Interviewer: The target is S-adenosylmethionine decarboxylase proenzyme: MTNALGRHVLLEFYGCPPETLTSTDYVEDVLVGAARVSNAHIVNHLFHQFLPYGVSGVVVIEESHYTIHTWPEHGYAAIDLFTCSDDVDVEVAIQYLKDHFKPSKIEKVEVDRGVNFKLEAV

The starting nanobody, numbered sequentially along its chain, is: QVQLVESGGGLVQAGDSLRLACAASGIDIPFYVLGWFRQAPGKEREYIARISPVLGETYYADSVKGRYTISRDNAKNTAYLQMNSLKPEDTANYYCAAQKTSRGMERGSPDGYWGQGTQVTVSS

Structure prediction before any mutation:
Amino acid sequence: MTNALGRHVLLEFYGCPPETLTSTDYVEDVLVGAARVSNAHIVNHLFHQFLPYGVSGVVVIEESHYTIHTWPEHGYAAIDLFTCSDDVDVEVAIQYLKDHFKPSKIEKVEVDRGVNFKLEAV
Amino acid sequence: QVQLVESGGGLVQAGDSLRLACAASGIDIPFYVLGWFRQAPGKEREYIARISPVLGETYYADSVKGRYTISRDNAKNTAYLQMNSLKPEDTANYYCAAQKTSRGMERGSPDGYWGQGTQVTVSS
Repeated sequence: MTNALGRHVLLEFYGCPPETLTSTDYVEDVLVGAARVSNAHIVNHLFHQFLPYGVSGVVVIEESHYTIHTWPEHGYAAIDLFTCSDDVDVEVAIQYLKDHFKPSKIEKVEVDRGVNFKLEAV
Repeated sequence: QVQLVESGGGLVQAGDSLRLACAASGIDIPFYVLGWFRQAPGKEREYIARISPVLGETYYADSVKGRYTISRDNAKNTAYLQMNSLKPEDTANYYCAAQKTSRGMERGSPDGYWGQGTQVTVSS
């Protein structure tokens, strides 16, 4: 974290009830809500429903972005939480997402981004 | 079989308040955008209010802003429209609607679920 430009948390949500993943405005409200409760500052957001099912969306935050893509037919959502700020509480965002998508199992991978960037004083 | 059943309409005097209810069955309203529309005789259907599924963010048409409040009770699977300071021009048949997306809702999308309507008549 301290030597990286950003923290990228990749979430695998399994066993979600399909109704939590099907409605575009529900998925949007949940991801926007996660950004708000985690102290991220929303710039804009865009959500799209794909045929036959599935929602893909992005919440652009001043600290970077949150993204999601859902597969209601598999009870699965792929979620990205990317932030460049320690002030964003990613763990609060994860708990909010769990509460509203109700996965039976999650997997989490954290990736530091921009790790070779060390700015020295001139 | 999705059903939306409106109730609470009736005849009232100008300045009165009235609360409409929309009881849903066959869907779980926490996953839907809920909205209210009205149609006066000889006029086009007017989109008057909506509430988002989780955050409860609301929209109101200018004609009713400040006088109407949309709400929901998820435990009862029911949406509400509180109407205050009623005017004769509020006389209409009132419809609730449920959609998975707010896109197109302002136009009264035919792909949403609709109630049968409840009549509100405001006498002067």

Designer: Every structure and outcome here is a computed prediction, with no binding measured.

Interviewer: The first variant changes binder K to E at position 100 and S to N at position 102, both in CDR3. K100 lies against target T22 and S23 and pairs its backbone with T24 and D25; S102 hydrogen-bonds to D25. Is my colleague right to expect weaker binding?

Designer: Yes, predicted binding is far weaker, and no reliable pose emerges. Adding negative charge near target D25 may be responsible. The start remains the working design.

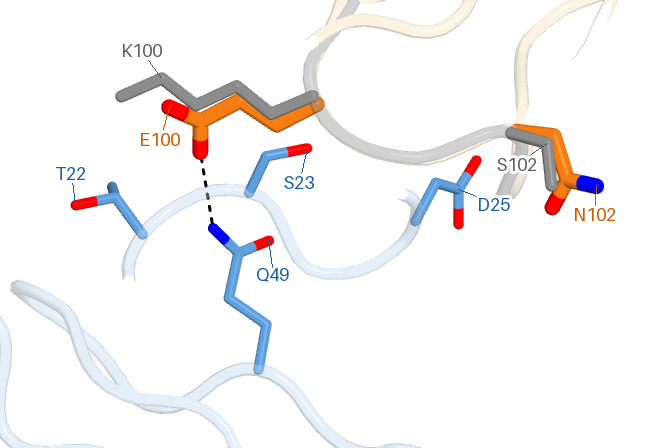
K to E at position 100 and S to N at position 102 near target T22, S23 and D25, with old side chains gray, new ones orange and target residues blue. The close-ups each come from a single predicted structure, whose polar contacts are dashed; the text counts only contacts that most of the models share.

Interviewer: Next come F to I at position 31, in CDR1, and R to L at position 103. F31 rests on target E19, T20 and Y26; R103 only grazes F47. Does this improve or spoil binding?

Designer: It is predicted to spoil it. I31 loses target T20 and a backbone bond to S23, and L103 holds nothing steadily. A branched side chain may cover this patch less well than a flat ring.

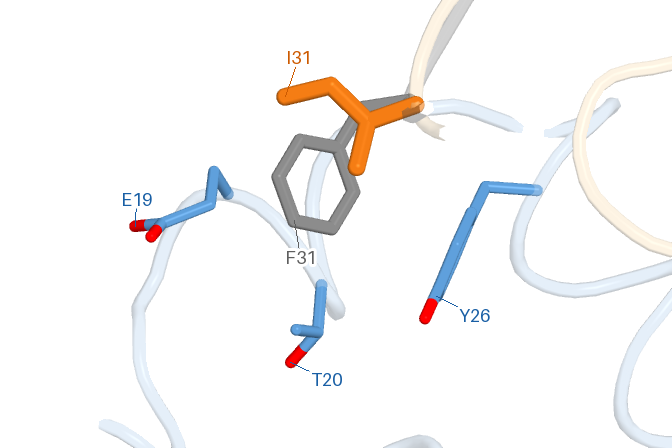
F to I at position 31, with target E19, T20 and Y26.

Interviewer: Take F to Y at position 31, V to L at position 54 and L to K at position 55. Besides F31's patch, these involve CDR2, where V54 touches target Y26 and D29, and L55 touches D29 and V32. An improvement?

Designer: No, a large predicted step backward, without a trustworthy pose. Lysine may suit the nonpolar target V32 poorly, but the edits cannot be separated.

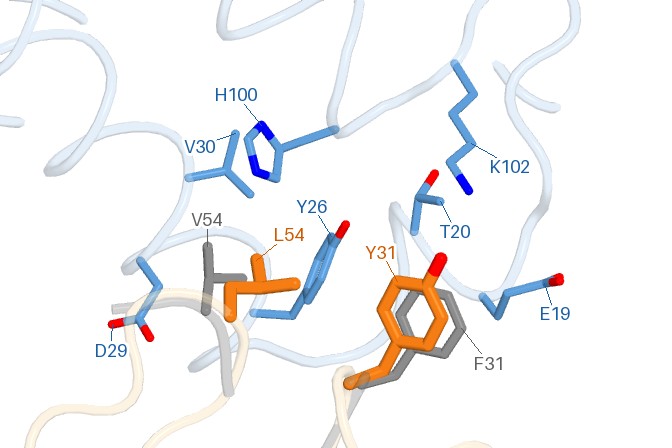
F to Y at position 31 and V to L at position 54, overlaid on the earlier pose near target E19, Y26 and D29.

Interviewer: Now P to E at position 30 and T to S at position 101. P30 brushes target Y26, and T101 hydrogen-bonds to D25. Is binding poorer, as my colleague suspects?

Designer: No, it is predicted to be stronger, and this becomes the working design. E30 still only brushes Y26, and S101 gives up the hydrogen bond. Binder D28 no longer sits near the like-charged target E19, which may help.

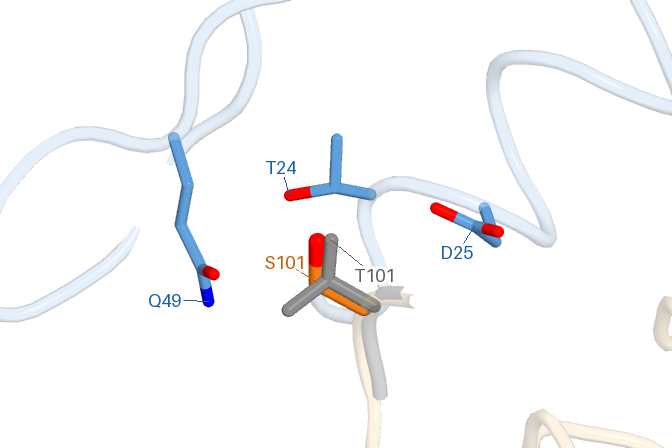
T to S at position 101, with target T24, D25 and Q49.

Interviewer: What about D to S at position 28, R to E at position 103 and G to A at position 104? None has a steady target contact now. Do they help or harm?

Designer: They help in the prediction, and all are carried forward. The new residues make no lasting contacts either, so the interface doesn't explain the gain.

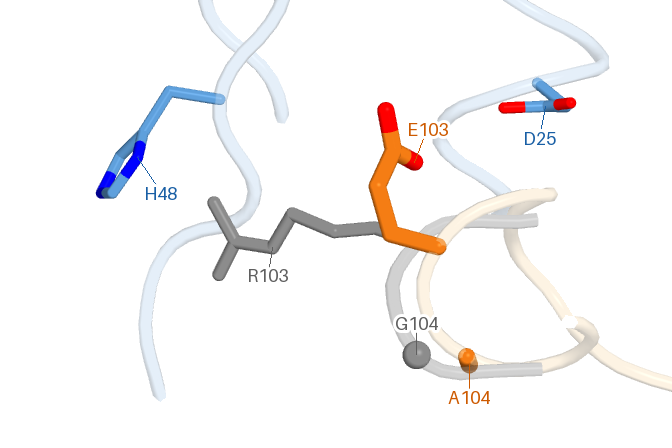
R to E at position 103 and G to A at position 104, with target D25 and H48.

Interviewer: Consider S to Q at position 52, L to F at position 55, E to D at position 57 and S to R at position 102. S52 bonds to target D29, L55 touches D29 and V32, E57 salt-bridges R36, and S102 holds D25 through a backbone bond. Is this an improvement?

Designer: Yes, a predicted improvement, and the new working design. Q52 hydrogen-bonds to target D25, R102 adds a salt bridge there, and F55 extends to G33. Binder S28 and Y32 gain bonds to target E19. Complementing those acids and covering more helix plausibly outweighs the lost R36 bridge, though no edit earns credit alone.

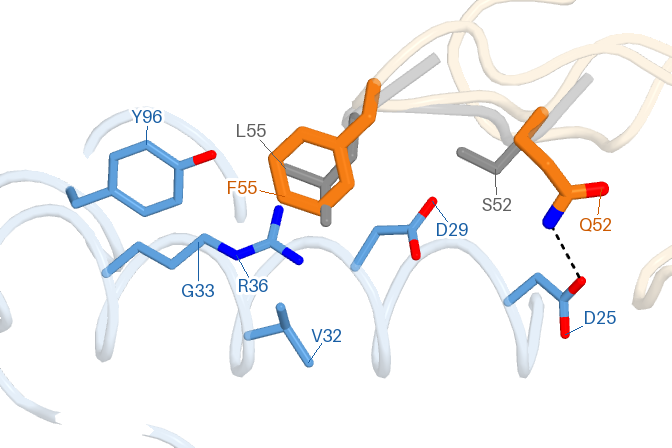
L to F at position 55 and S to Q at position 52, with target D25, D29, V32 and G33.

Interviewer: Then F to L at position 31, P to D at position 53, F to Y at position 55 and R to T at position 102. F31 and P53 share target Y26, P53 and R102 share D25, and F55 covers V32. My colleague expects a loss. Is there one?

Designer: Yes, a large predicted loss, with no dependable pose. Removing a positive charge and adding a negative one beside target D25 is a likely contributor.

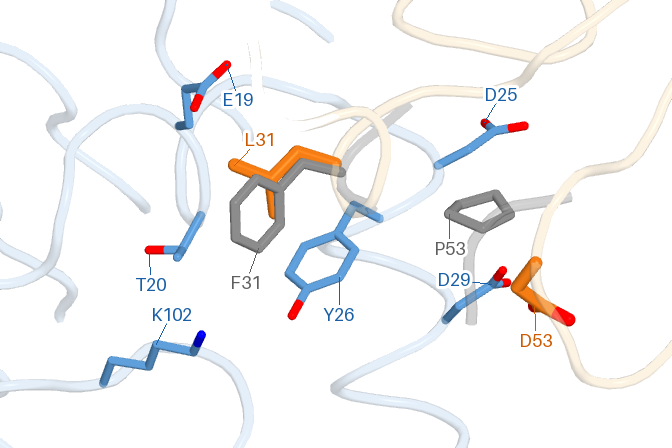
F to L at position 31 and P to D at position 53, overlaid on the earlier pose near target D25 and Y26.

Interviewer: How about F to Y at position 31, F to P at position 55 and S to T at position 101? The rings sit on target Y26 and V32 respectively, while S101 skims D25. Better or worse?

Designer: Far worse, as modelled. Y31 keeps its patch and bonds to target K102, and T101 meets T24, but P55 merely grazes R36. Uncovering the helix at D29, V32 and G33 may cost more than those gains return.

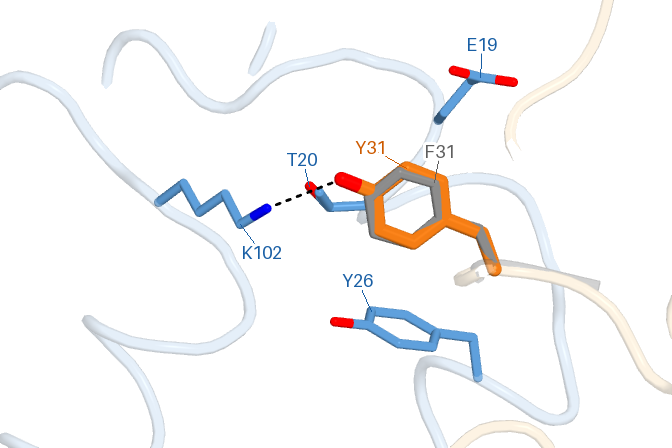
F to Y at position 31, with target E19, T20, Y26 and K102.

Interviewer: Next are E to D at position 30, F to Y at position 31, V to D at position 33 and R to K at position 102. E30 grazes target Y26 and K102, F31 lies on Y26, and V33 and R102 meet D25. Does this beat the working design?

Designer: No, it is predicted to fall far behind. Y31 again reaches target K102, but D33 puts an acid against D25, which also loses its salt bridge and its bond from binder Q52. Charge mismatch probably contributes.

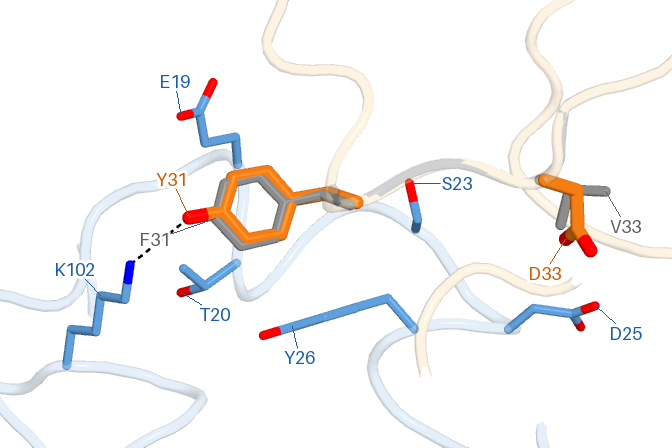
F to Y at position 31 and V to D at position 33, with target D25, Y26 and K102.

Interviewer: Take F to H at position 31, F to L at position 55 and S to N at position 101, which currently touch target Y26, V32 and, faintly, D25. Is my colleague right to expect poorer binding?

Designer: Yes, it is predicted to be poorer. H31 keeps the same partners and N101 bonds to target T24, but L55 misses G33, and binder S28 and Y32 release target E19. Those losses may be the cost.

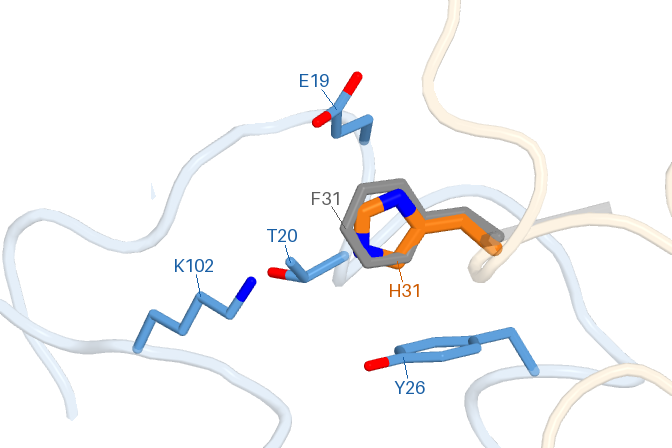
F to H at position 31, with target E19, T20 and Y26.

Interviewer: At the same sites, starting from those same contacts, what do F to Y at position 31, F to R at position 55 and S to W at position 101 do to binding?

Designer: They are predicted to spoil it badly, leaving the pose uncertain. Tryptophan could crowd the loop, and arginine may suit target V32 poorly.

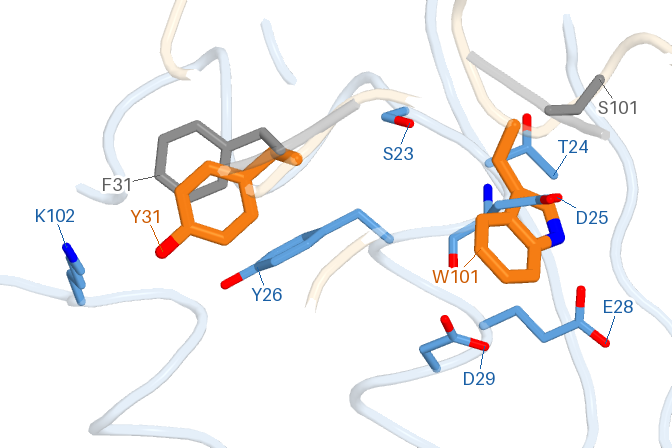
F to Y at position 31 and S to W at position 101, overlaid on the earlier pose near target T24, D25 and Y26.

Interviewer: Now P to L at position 53 and R to L at position 102. P53 nestles against target D25 and Y26, and R102 bridges to D25. Is that a step forward?

Designer: No, a large step backward in the prediction, with no convincing pose. Leucine cannot form the salt bridge, and replacing proline may loosen CDR2.

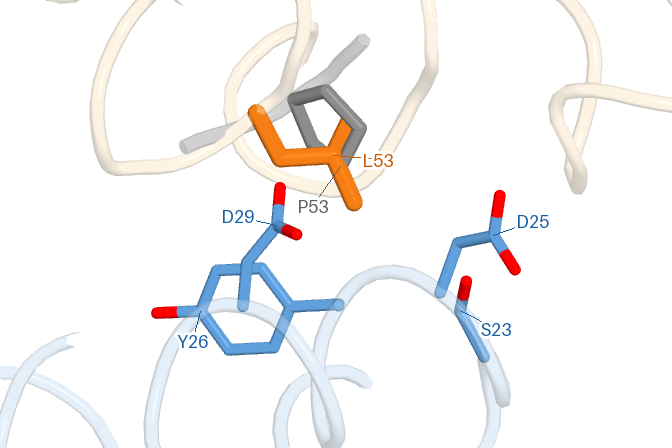
P to L at position 53, with target D25, Y26 and D29.

Interviewer: Next, S to D at position 28, E to D at position 30 and Q to S at position 52. S28 has a backbone bond to target E19, E30 skims Y26 and K102, and Q52 bonds to D25. Weaker, as my colleague thinks?

Designer: Yes, weaker as computed, although binder R102 gains bridges to target E28 and D29. S52 loses the D25 bond, and D28 keeps its backbone bond but returns an acid near E19. Either could matter.

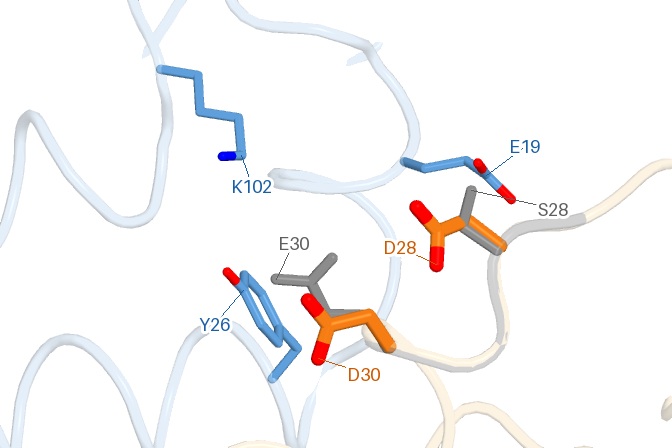
S to D at position 28 and E to D at position 30, with target E19, Y26 and K102.

Interviewer: Consider Y to H at position 32, Q to S at position 52, F to L at position 55 and K to N at position 100. These touch target E19, D25, V32 and the T22 to D25 stretch, respectively. Do they improve or spoil binding?

Designer: They are expected to spoil it. N100 preserves the backbone pairing but loses target T22, H32 lets go of E19, S52 switches to D29, and L55 misses G33. These losses probably add up.

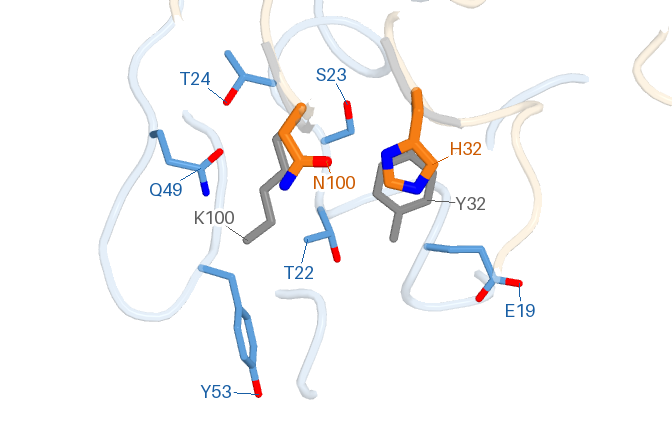
K to N at position 100 and Y to H at position 32, with target E19, T22 and S23.

Interviewer: What of Y to F at position 32, K to P at position 100, S to I at position 101 and R to I at position 102? Y32 bonds to target E19, K100 pairs with the backbone, S101 skims D25 and R102 bridges to it. An improvement?

Designer: No, predicted binding drops steeply, and no pose is credible. Phenylalanine lacks the hydroxyl, proline the backbone NH and isoleucine the charge, so several polar links are probably lost together.

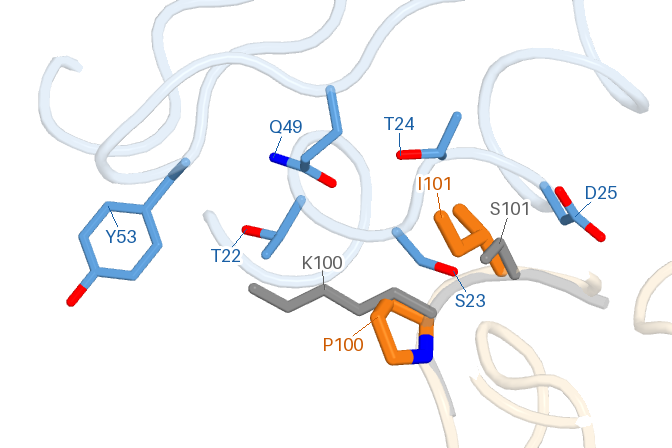
K to P at position 100 and S to I at position 101, overlaid on the earlier pose near target S23, T24 and D25.

Interviewer: Then S to I at position 28, F to L at position 31, F to S at position 55 and R to H at position 102, which meet target E19, Y26, V32 and D25 in turn. My colleague expects weaker binding. Do you?

Designer: Yes, much weaker in the model. I28 only grazes target E19, L31 loses T20, S55 scarcely reaches D29, and H102 hydrogen-bonds to D25 without a salt bridge. Thinner packing and lost charge pairing likely combine.

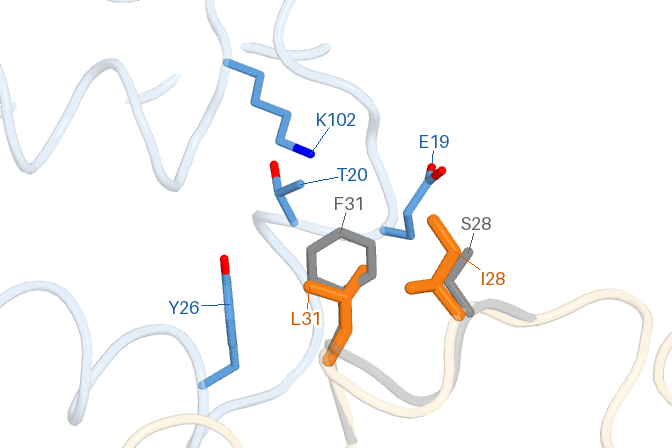
F to L at position 31 and S to I at position 28, with target E19, T20 and Y26.

Interviewer: Take E to R at position 30, F to T at position 31, V to I at position 33 and S to T at position 101. E30 brushes target Y26 and K102, F31 covers Y26, V33 presses on D25 and S101 skims it. Help or harm?

Designer: Severe predicted harm, with no reliable placement. Threonine is probably too small for the ring's patch, and R30 could repel target K102.

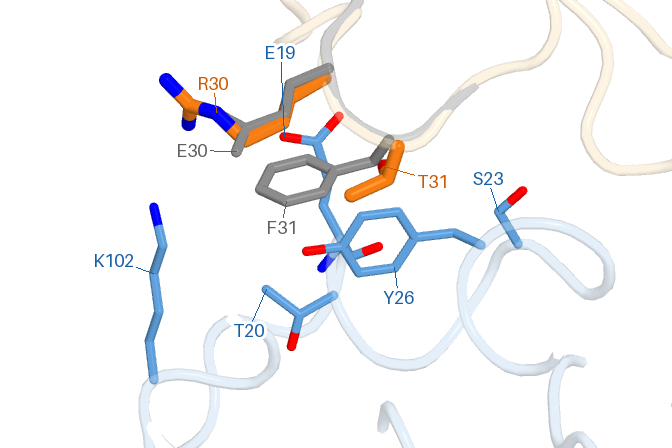
F to T at position 31 and E to R at position 30, overlaid on the earlier pose near target Y26 and K102.

Interviewer: Now E to H at position 30, F to G at position 31, Y to R at position 32 and S to N at position 101. E30 and F31 border target Y26, Y32 bonds to E19, and S101 grazes D25. Does this improve on the working design?

Designer: No, it is predicted to be far worse, and the pose is unresolved. Glycine leaves no side chain for target Y26, which may undermine CDR1.

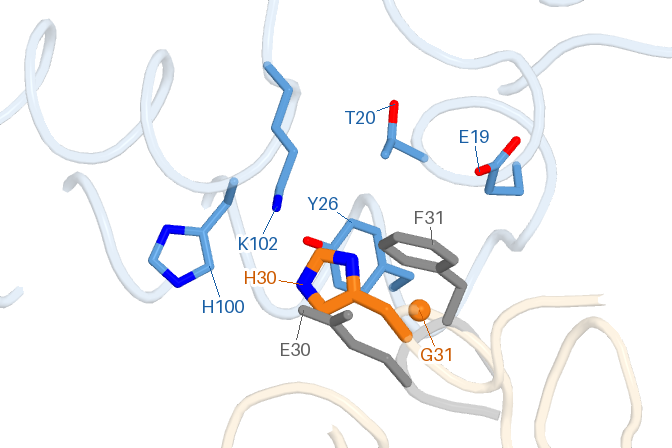
F to G at position 31 and E to H at position 30, with target E19, T20 and Y26.

Interviewer: Which design is best overall?

Designer: The working design from the sixth variant, with a confidently modelled interface and far better predicted binding than the start: QVQLVESGGGLVQAGDSLRLACAASGISIEFYVLGWFRQAPGKEREYIARIQPVFGDTYYADSVKGRYTISRDNAKNTAYLQMNSLKPEDTANYYCAAQKSREAMERGSPDGYWGQGTQVTVSS

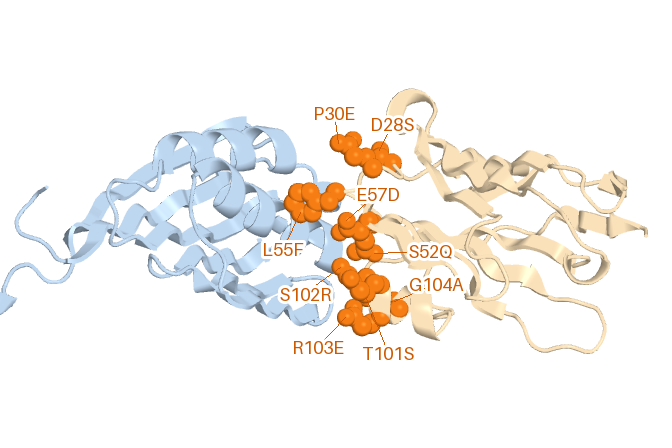
The whole final complex, with the target pale blue, the binder pale orange and side chains that differ from the start as orange spheres.

Interviewer: What does this target want from a binder?

Designer: The predictions favor nonpolar cover for its helices and polar partners for its acids. Binder F31 lies on target E19, T20 and Y26. Every variant replacing it fares worse, though always with other edits. Compact V33, P53 and V54 pack around target D25, Y26 and D29, while aromatic F55 covers V32 and G33.

Binder Q52 and positively charged R102 hold target D25, S28 and Y32 bond to E19, and K100 pairs with the backbone at T24 and D25.

The predictions argue against small residues at binder positions 31 and 55, proline at 100, losing the arginine at 102, and acids at 33, 53 or 100, although E103 is tolerated near target D25. Since edits always come in groups, these are preferences of combinations, and an extra hydrogen bond or salt bridge does not ensure a predicted gain.